A Helical Minibinder Against a TNase-like Protein

The target is a TNase-like domain-containing protein from Micrococcaceae: MWWWFTTTQSEKSKSVSSATAVIQHVVDGDTVYVLLEGKGTKVRLLNVSAPEVAHMEIPAQCYGNEATEFLTQKLPKGSIVELDFDVERFDKYGRVLASITYKDEFINESMISSGHATAMKVKPNVKHYEQLRAAQKLAERLKVGLYDPDNGCRCASGRHTAMHE

The starting design is a 74-residue minibinder: PLTPAQQMFRELARDIKYFFRLARQGRGGPEFDRDIEELERLIFEFAQQMYRGSVDPELYRRARRLIERGRRRQ

A model of the two together, with the target as the first chain:
């Protein structure tokens, strides 16, 4: 009942729990660039930590290019996606913090269950964390991606550096 | 308040999200799937035009016609 009274009013406020955006390109395994309400912005995938790609003098982490390529195949340019928000909408760099669904696929979970990223708990944004942690355990049991002993890598999973902004 | 273009985009987005669900459930066929692909392309172009600050109303009408056709096929 309370939700009925707030739905009409809250569509004009920042209280909405989701929004629709259009993929412009994948930046790396946990960041995409989108058009949202007619504006370009970066979206940081909630609770997902992908290995870093190389930039400047910092070398790529193991499986970083693979994670980026996987996400690019899942979210090609022009994909119409749903952004699902949690408690905090933005990080300190102005990136939108969201989970992404495309054609009913929970992309954050797919990244993790396929072994291309690890689950990361970052309070207060934890509404999907337990589901994503379960997806990580599945990837570990199935020995896929990051957990495949034959991938030739020892990956720095779960690492999210302060300089990663 | 939402601009007219934002309202149109949100309507199109709501409709294609429903069609994505139907297609995932196997409720479509090849023609329905092709219409969804075209609709997604039109909505992408609509979003690009919103970003550039000028939206062609005919683009919205074309997207609406695809949505109506998809509903009739269900």
């Amino acid at each position: 009942m309370w939700w009925w009274f707030t739905t009409t009013q809250s569509e004009k406020s920042k209280s909405v729990s989701s929004a629709t955006a259009v993929i412009q390109h994948v930046v790396d395994g946990d960041t995409v660039y989108v058009l949202l309400e007619g504006k370009g912005t970066k979206v940081r995938l909630l609770n997902v930590s992908a290995p870093e790609v190389a930039h400047m003098e910092i070398p790529a982490q193991c499986y970083g290019n693979e994670a980026t390529e996987f996400l690019t195949q899942k979210l090609p340019k022009g994909s119409i996606v749903e952004l699902d928000f949690d408690v905090e909408r933005f990080d300190k760099y102005g990136r939108v913090l969201a989970s992404i669904t495309y054609k009913d696929e929970f992309i954050n979970e797919s990244m993790i269950s396929s072994g291309h990223a690890t689950a990361m708990k970052v309070k207060p944004n934890v509404k999907h964390y337990e589901q994503l942690r379960a997806a990580q355990k599945l990837a570990e049991r199935l020995k896929v991606g990051l957990y495949d002993p034959d991938n030739g890598c020892r990956c720095a999973s779960g690492r999210h550096t302060a300089m990663h902004e | 308040p939402l601009t007219p273009a934002q309202q149109m985009f949100r309507e199109l987005a709501r409709d294609i999200k429903y069609f994505f669900r139907l297609a995932r459930q196997g409720r479509g066929g090849p023609e329905f799937d092709r219409d969804i692909e075209e609709l997604e392309r039109l909505i992408f172009e609509f979003a690009q035009q919103m970003y550039r600050g000028s939206v062609d109303p005919e683009l919205y009408r074309r997207a609406r016609r695809l949505i109506e056709r998809g509903r009739r096929r269900q």

The site spans target strands bearing T20, V22, L35, I80 and E82, and loops bearing E37, G38 and Y102 to D104. The binder meets it with its first two helices. None of these binders has been made or assayed; structures and binding effects alike are computed.

1. The binder takes R to F at position 21, F to I at 44 and M to I at 50. The interface is predicted to become much weaker. Originally, R21 grazes target D104, F44 rests on V22, K77 and G78, and M50 lies against G38. The mutant has no reliable pose, so its contacts are unknown. A branched isoleucine may fit poorly where the flat ring lay.

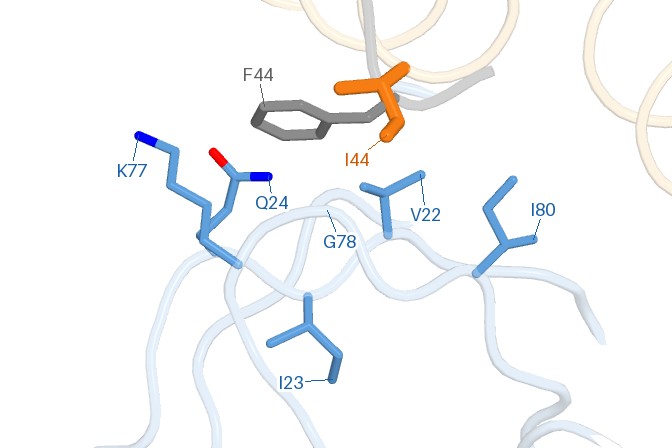
F to I at position 44 near target V22, K77 and G78, with the old side chain gray, the new one orange and target residues blue. The close-ups each come from a single predicted structure, whose polar contacts are dashed; some don't hold up in repeat predictions, and the text doesn't count them.

2. This mutant combines F to Y at position 9, F to E at 20 and Y to L at 51. Its complex is predicted to be far looser than the working design's, with no dependable geometry. All three original rings pack against the target: F9 on T20 and V22, F20 on K103, and Y51 on L35 and K39. Removing two and making the third more polar plausibly costs nonpolar contact.

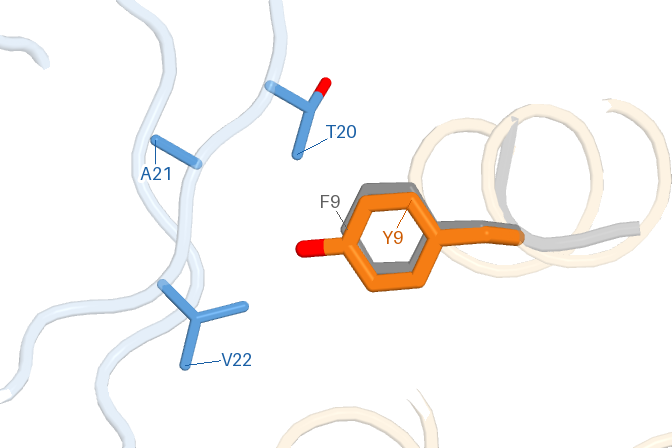
F to Y at position 9, overlaid on the earlier pose beside target T20 and V22.

3. With F to Y at position 9, I to V at 43 and M to F at 50, predicted affinity declines sharply. No clear pose emerges. Valine may fall short of target I80, which I43 touches, while the added hydroxyl and ring may crowd V22 and G38, respectively.

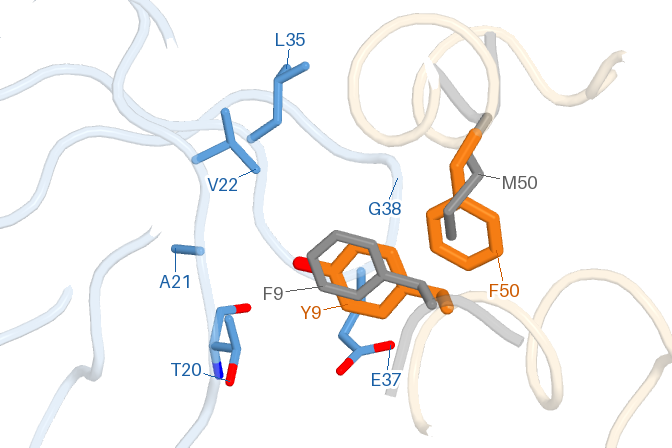
F to Y at position 9 and M to F at 50, overlaid near target T20, V22 and G38.

4. For A to I at position 13, F to R at 20 and E to R at 40, we would expect much weaker binding. The mutant's placement is uncertain. The original E40, on helix 2, packs on target I80 and Y102, hydrogen-bonds to the I80 backbone and to Y102, and forms a salt bridge with K103. Two arginines near that lysine could repel it, and isoleucine may be too bulky where A13 meets T20.

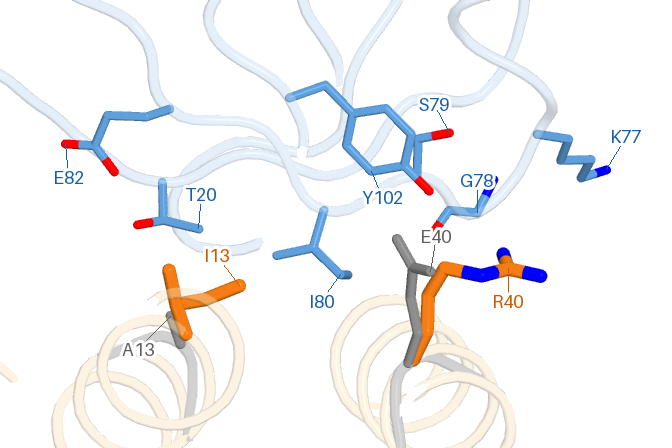
E to R at position 40 and A to I at 13, overlaid near target T20, I80 and Y102.

5. The mutant with I to K at position 16, R to S at 24 and E to R at 40 is predicted to lower affinity greatly. The model cannot place it with confidence. Besides reversing the charge at 40, it puts a charge where I16 brushes target I80 and shortens the side chain lying against D104. Any of these could contribute.

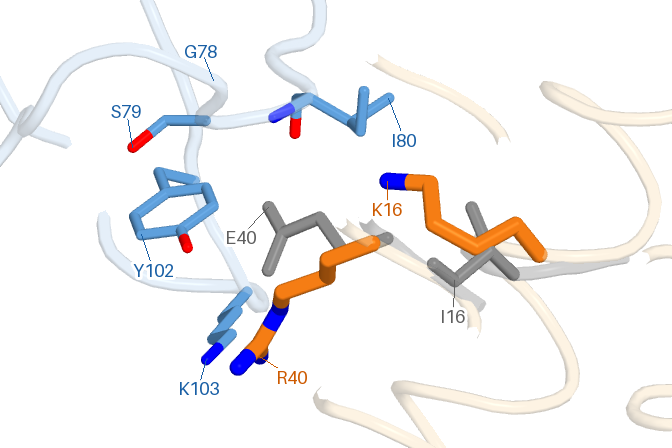
E to R at position 40 and I to K at 16, overlaid near target I80, Y102 and K103.

6. With E to W at position 40, Q to M at 48 and Y to T at 51, the predicted outlook is strongly negative. No trustworthy pose results. Tryptophan cannot accept hydrogen bonds as E40 does, methionine is a poor substitute for Q48's bond to target Q24, and threonine probably lacks Y51's reach toward L35.

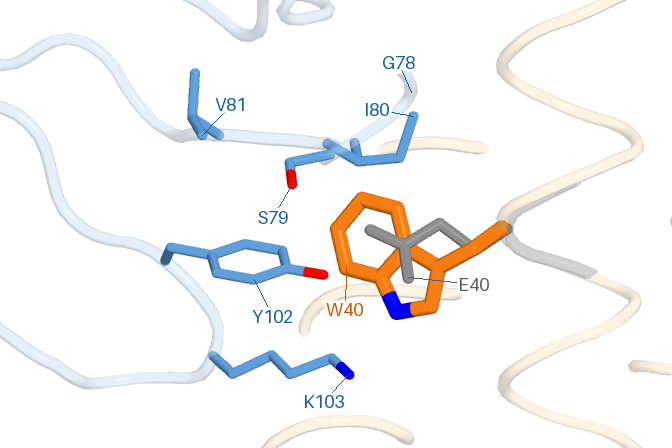
E to W at position 40, overlaid near target I80, Y102 and K103.

7. Under F to L at position 9, K to P at 17 and E to H at 40, the predicted interface weakens greatly. Its geometry is unresolved. Proline cannot keep K17's salt bridge to target E82 and may kink helix 1, while leucine offers T20 and V22 less surface. Every replacement of E40 has fared badly, though always alongside other mutations.

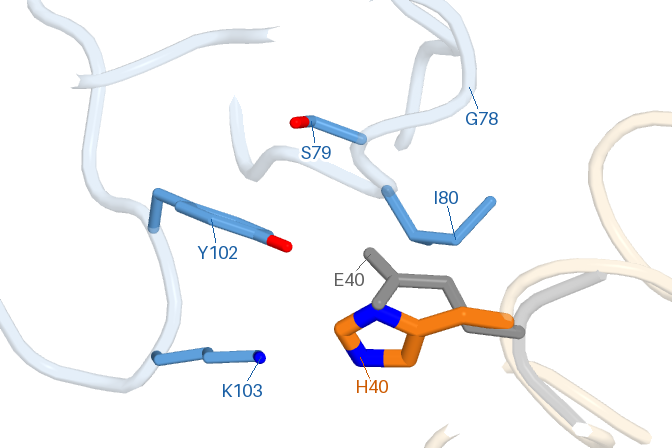
E to H at position 40, overlaid near target I80, Y102 and K103.

8. This mutant carries K to I at position 17, F to A at 44 and M to I at 50. It is predicted to bind more tightly and becomes the working design. I17 packs against target E82 in place of the salt bridge. A44 keeps only the G78 contact, and I50 just skims G38. These thinner contacts do not explain the gain, although a small residue at 44 may let helix 2 sit more comfortably. Since I50 also appears in mutant 1, that loss more likely involves F21 or I44.

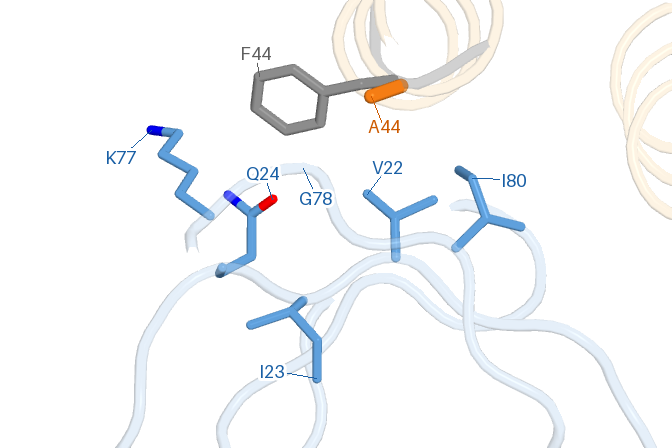
F to A at position 44 near target V22, K77 and G78.

9. With Q to Y at position 6, I to V at 16 and F to Y at 20, predicted affinity falls steeply. The mutant finds no convincing pose. In the working design, Q6 hydrogen-bonds to the backbone of target E37, I16 packs on I80, and F20 lies against Y102 and K103. Tyrosine may be unable to reproduce the Q6 bond, and the other two mutations may disturb close packing.

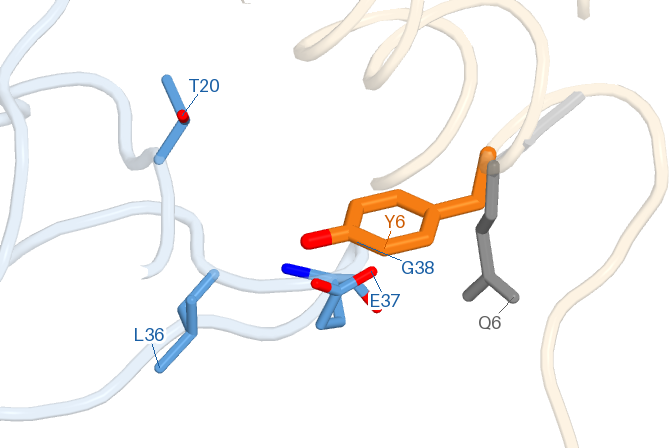
Q to Y at position 6, overlaid near target E37 and G38.

10. For L to Y at position 2, I to L at 43 and A to I at 47, expected binding is far weaker. No pose is well supported. L2, in a loop, only grazes target E37, whereas I43 and A47 press on I80 and V22. Reshaping or enlarging these two may hold helix 2 away from the strands.

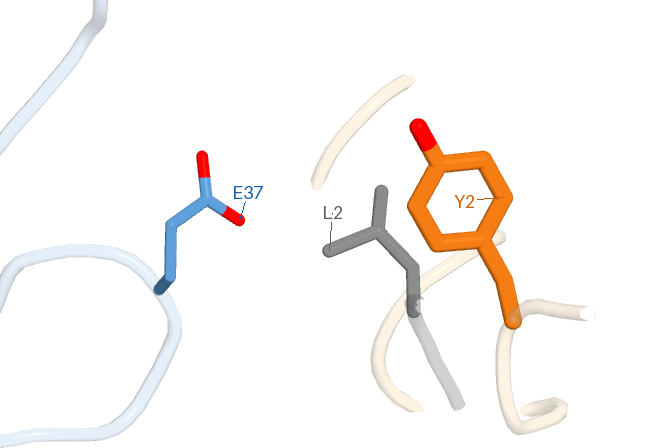
L to Y at position 2, overlaid beside target E37.

11. The combination of Q to R at position 7, Y to L at 51 and R to E at 52 is modelled as strongly affinity-lowering. Its docking is uncertain. Neither Q7 nor R52 has a lasting target contact, so suspicion falls on losing the Y51 ring from target L35 and K39, though charge effects remain possible.

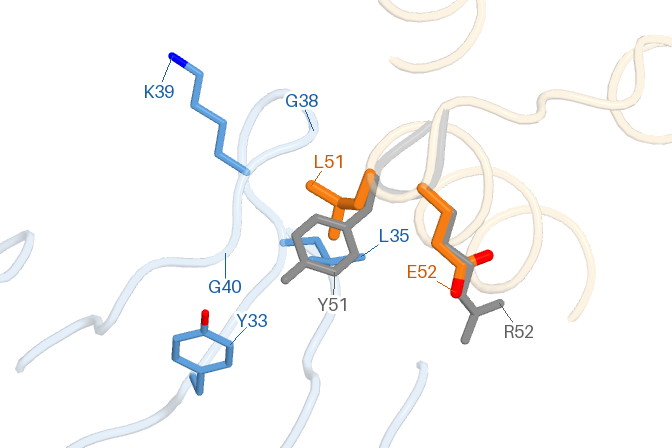
Y to L at position 51 and R to E at 52, overlaid near target L35 and K39.

12. With I to V at position 16, D to A at 33 and Y to L at 51, the computed outlook is very unfavorable. Again the pose is unreliable. Binder D33 makes no persistent contact, while the other mutations trim side chains facing target I80 and L35. Both recur from earlier weak mutants, but neither is tested alone.

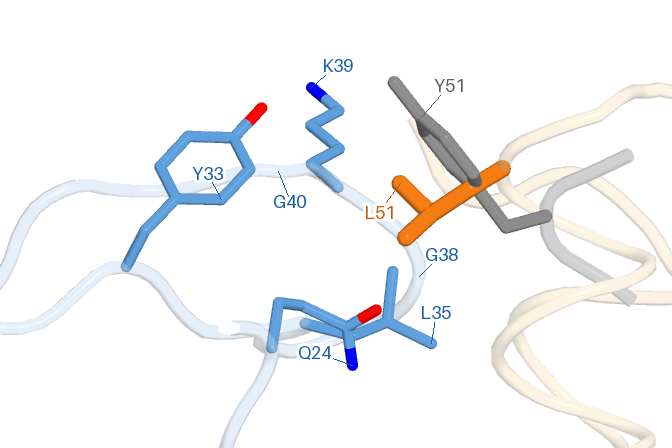
Y to L at position 51 near target L35 and K39.

13. Under L to H at position 2, F to Q at 9 and I to Y at 17, the interface is expected to be much weaker. No firm pose appears. Glutamine puts a polar group where F9 covers target T20 and V22, and tyrosine may crowd E82. The light touch of L2 on E37 seems less likely to matter.

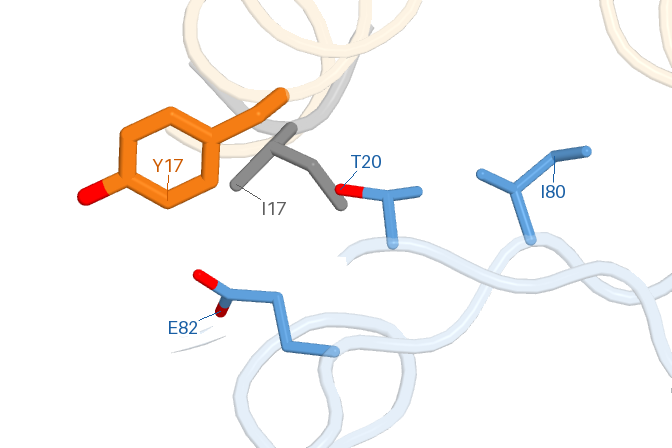
I to Y at position 17, overlaid near target I80 and E82.

14. This mutant has F to W at position 20, Y to E at 51 and G to M at 70. It is predicted to bind far less tightly, in a shifted pose. W20 packs on target I80 and K103, leaving Y102. E51 keeps L35, loses K39 and makes a backbone-to-backbone hydrogen bond with G38. M70, on helix 3, stays out of contact. Binder R10, A47 and I50 gain packing, but E40 loses both hydrogen bonds and its packing on Y102, which probably outweighs those gains.

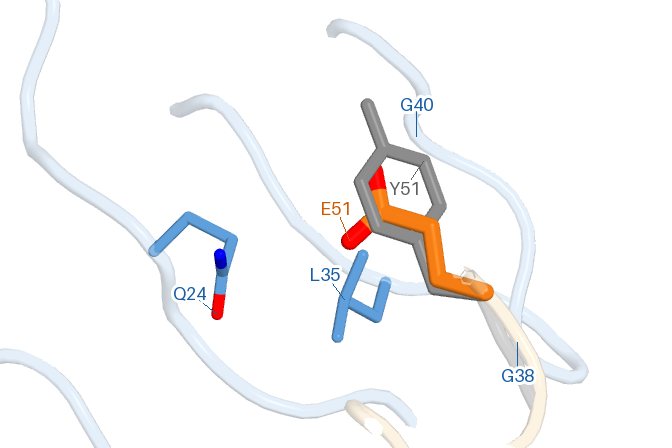
Y to E at position 51 near target L35 and G38, with the old binder laid onto the new pose.

15. With I to L at position 16, I to M at 17 and Y to H at 51, predicted affinity holds roughly steady, and the working design stays. L16 retains target I80, and M17 moves from E82 to I80. H51 keeps L35 and trades K39 for packing and a hydrogen bond to the G38 backbone, suggesting that another flat ring can serve here. E40 loses its salt bridge to K103.

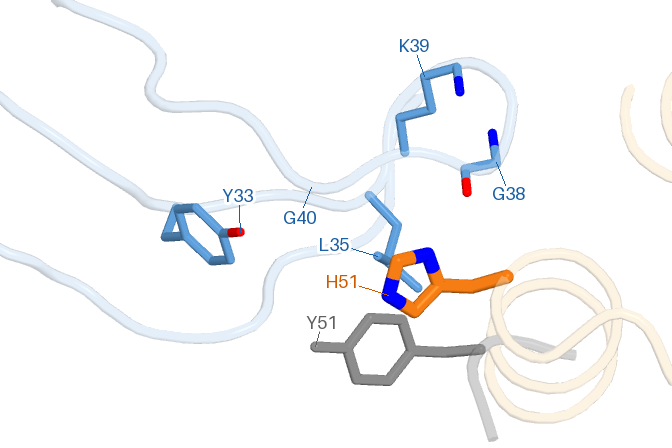
Y to H at position 51 near target L35, G38 and K39.

16. For I to L at position 16, F to Y at 46 and Q to S at 49, we would expect stronger binding, and the mutations are kept. L16 packs on target I80 as I16 did, and positions 46 and 49 have no stable target contact before or after. The R10 and E40 salt bridges to target E37 and K103 disappear, as does A47's packing on V22. The contacts leave the gain unexplained, and L16 also occurs in the neutral mutant 15.

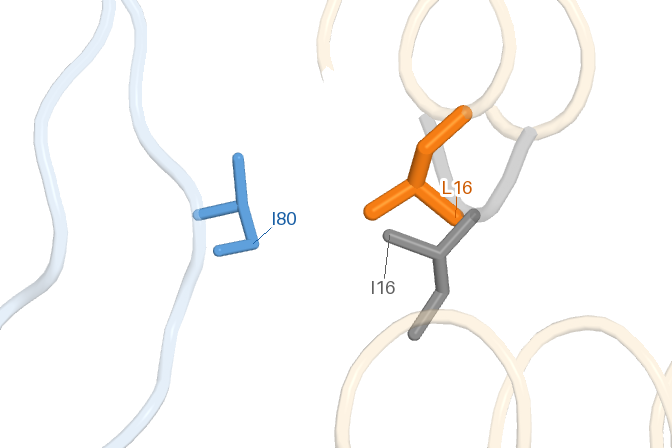
I to L at position 16 beside target I80.

The best design is mutant 16, carrying L16, I17, A44, Y46, S49 and I50. It has a confidently modelled interface and is predicted to bind far better than the start: PLTPAQQMFRELARDLIYFFRLARQGRGGPEFDRDIEELERLIAEYAQSIYRGSVDPELYRRARRLIERGRRRQ

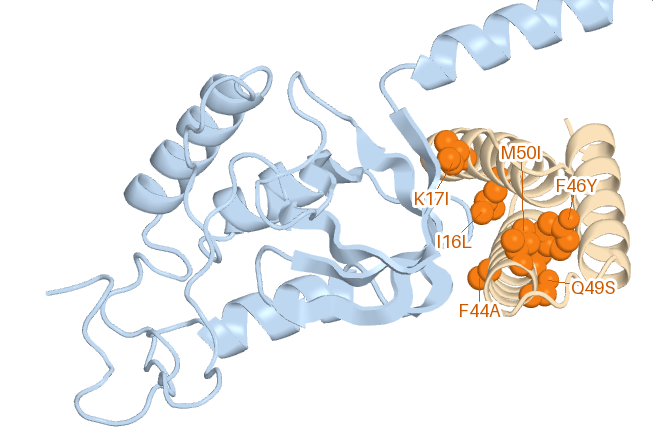
The final complex, with the target pale blue, the binder pale orange and side chains that differ from the start as orange spheres.

The predictions favor nonpolar packing along the target's strands, pinned by a few hydrogen bonds. On helix 1, that means F9 and a small A13 over target T20, leucine or isoleucine at 16 against I80, an aliphatic residue at 17, and F20 against Y102 and K103. On helix 2, it means E40 bonded to the target's I80 backbone and Y102, I43 on I80, alanine at 44 over G78, and a flat ring at 51 against L35. Binder Q6, R24 and Q48 add hydrogen bonds to target E37, K103 and Q24, while the starting salt bridges appear dispensable. The predictions disfavor replacing F9, F20 or E40, shortening 16, enlarging 13 or 47, putting proline in helix 1 and removing the ring at 51. Because every mutant changes three positions, these preferences remain inferences.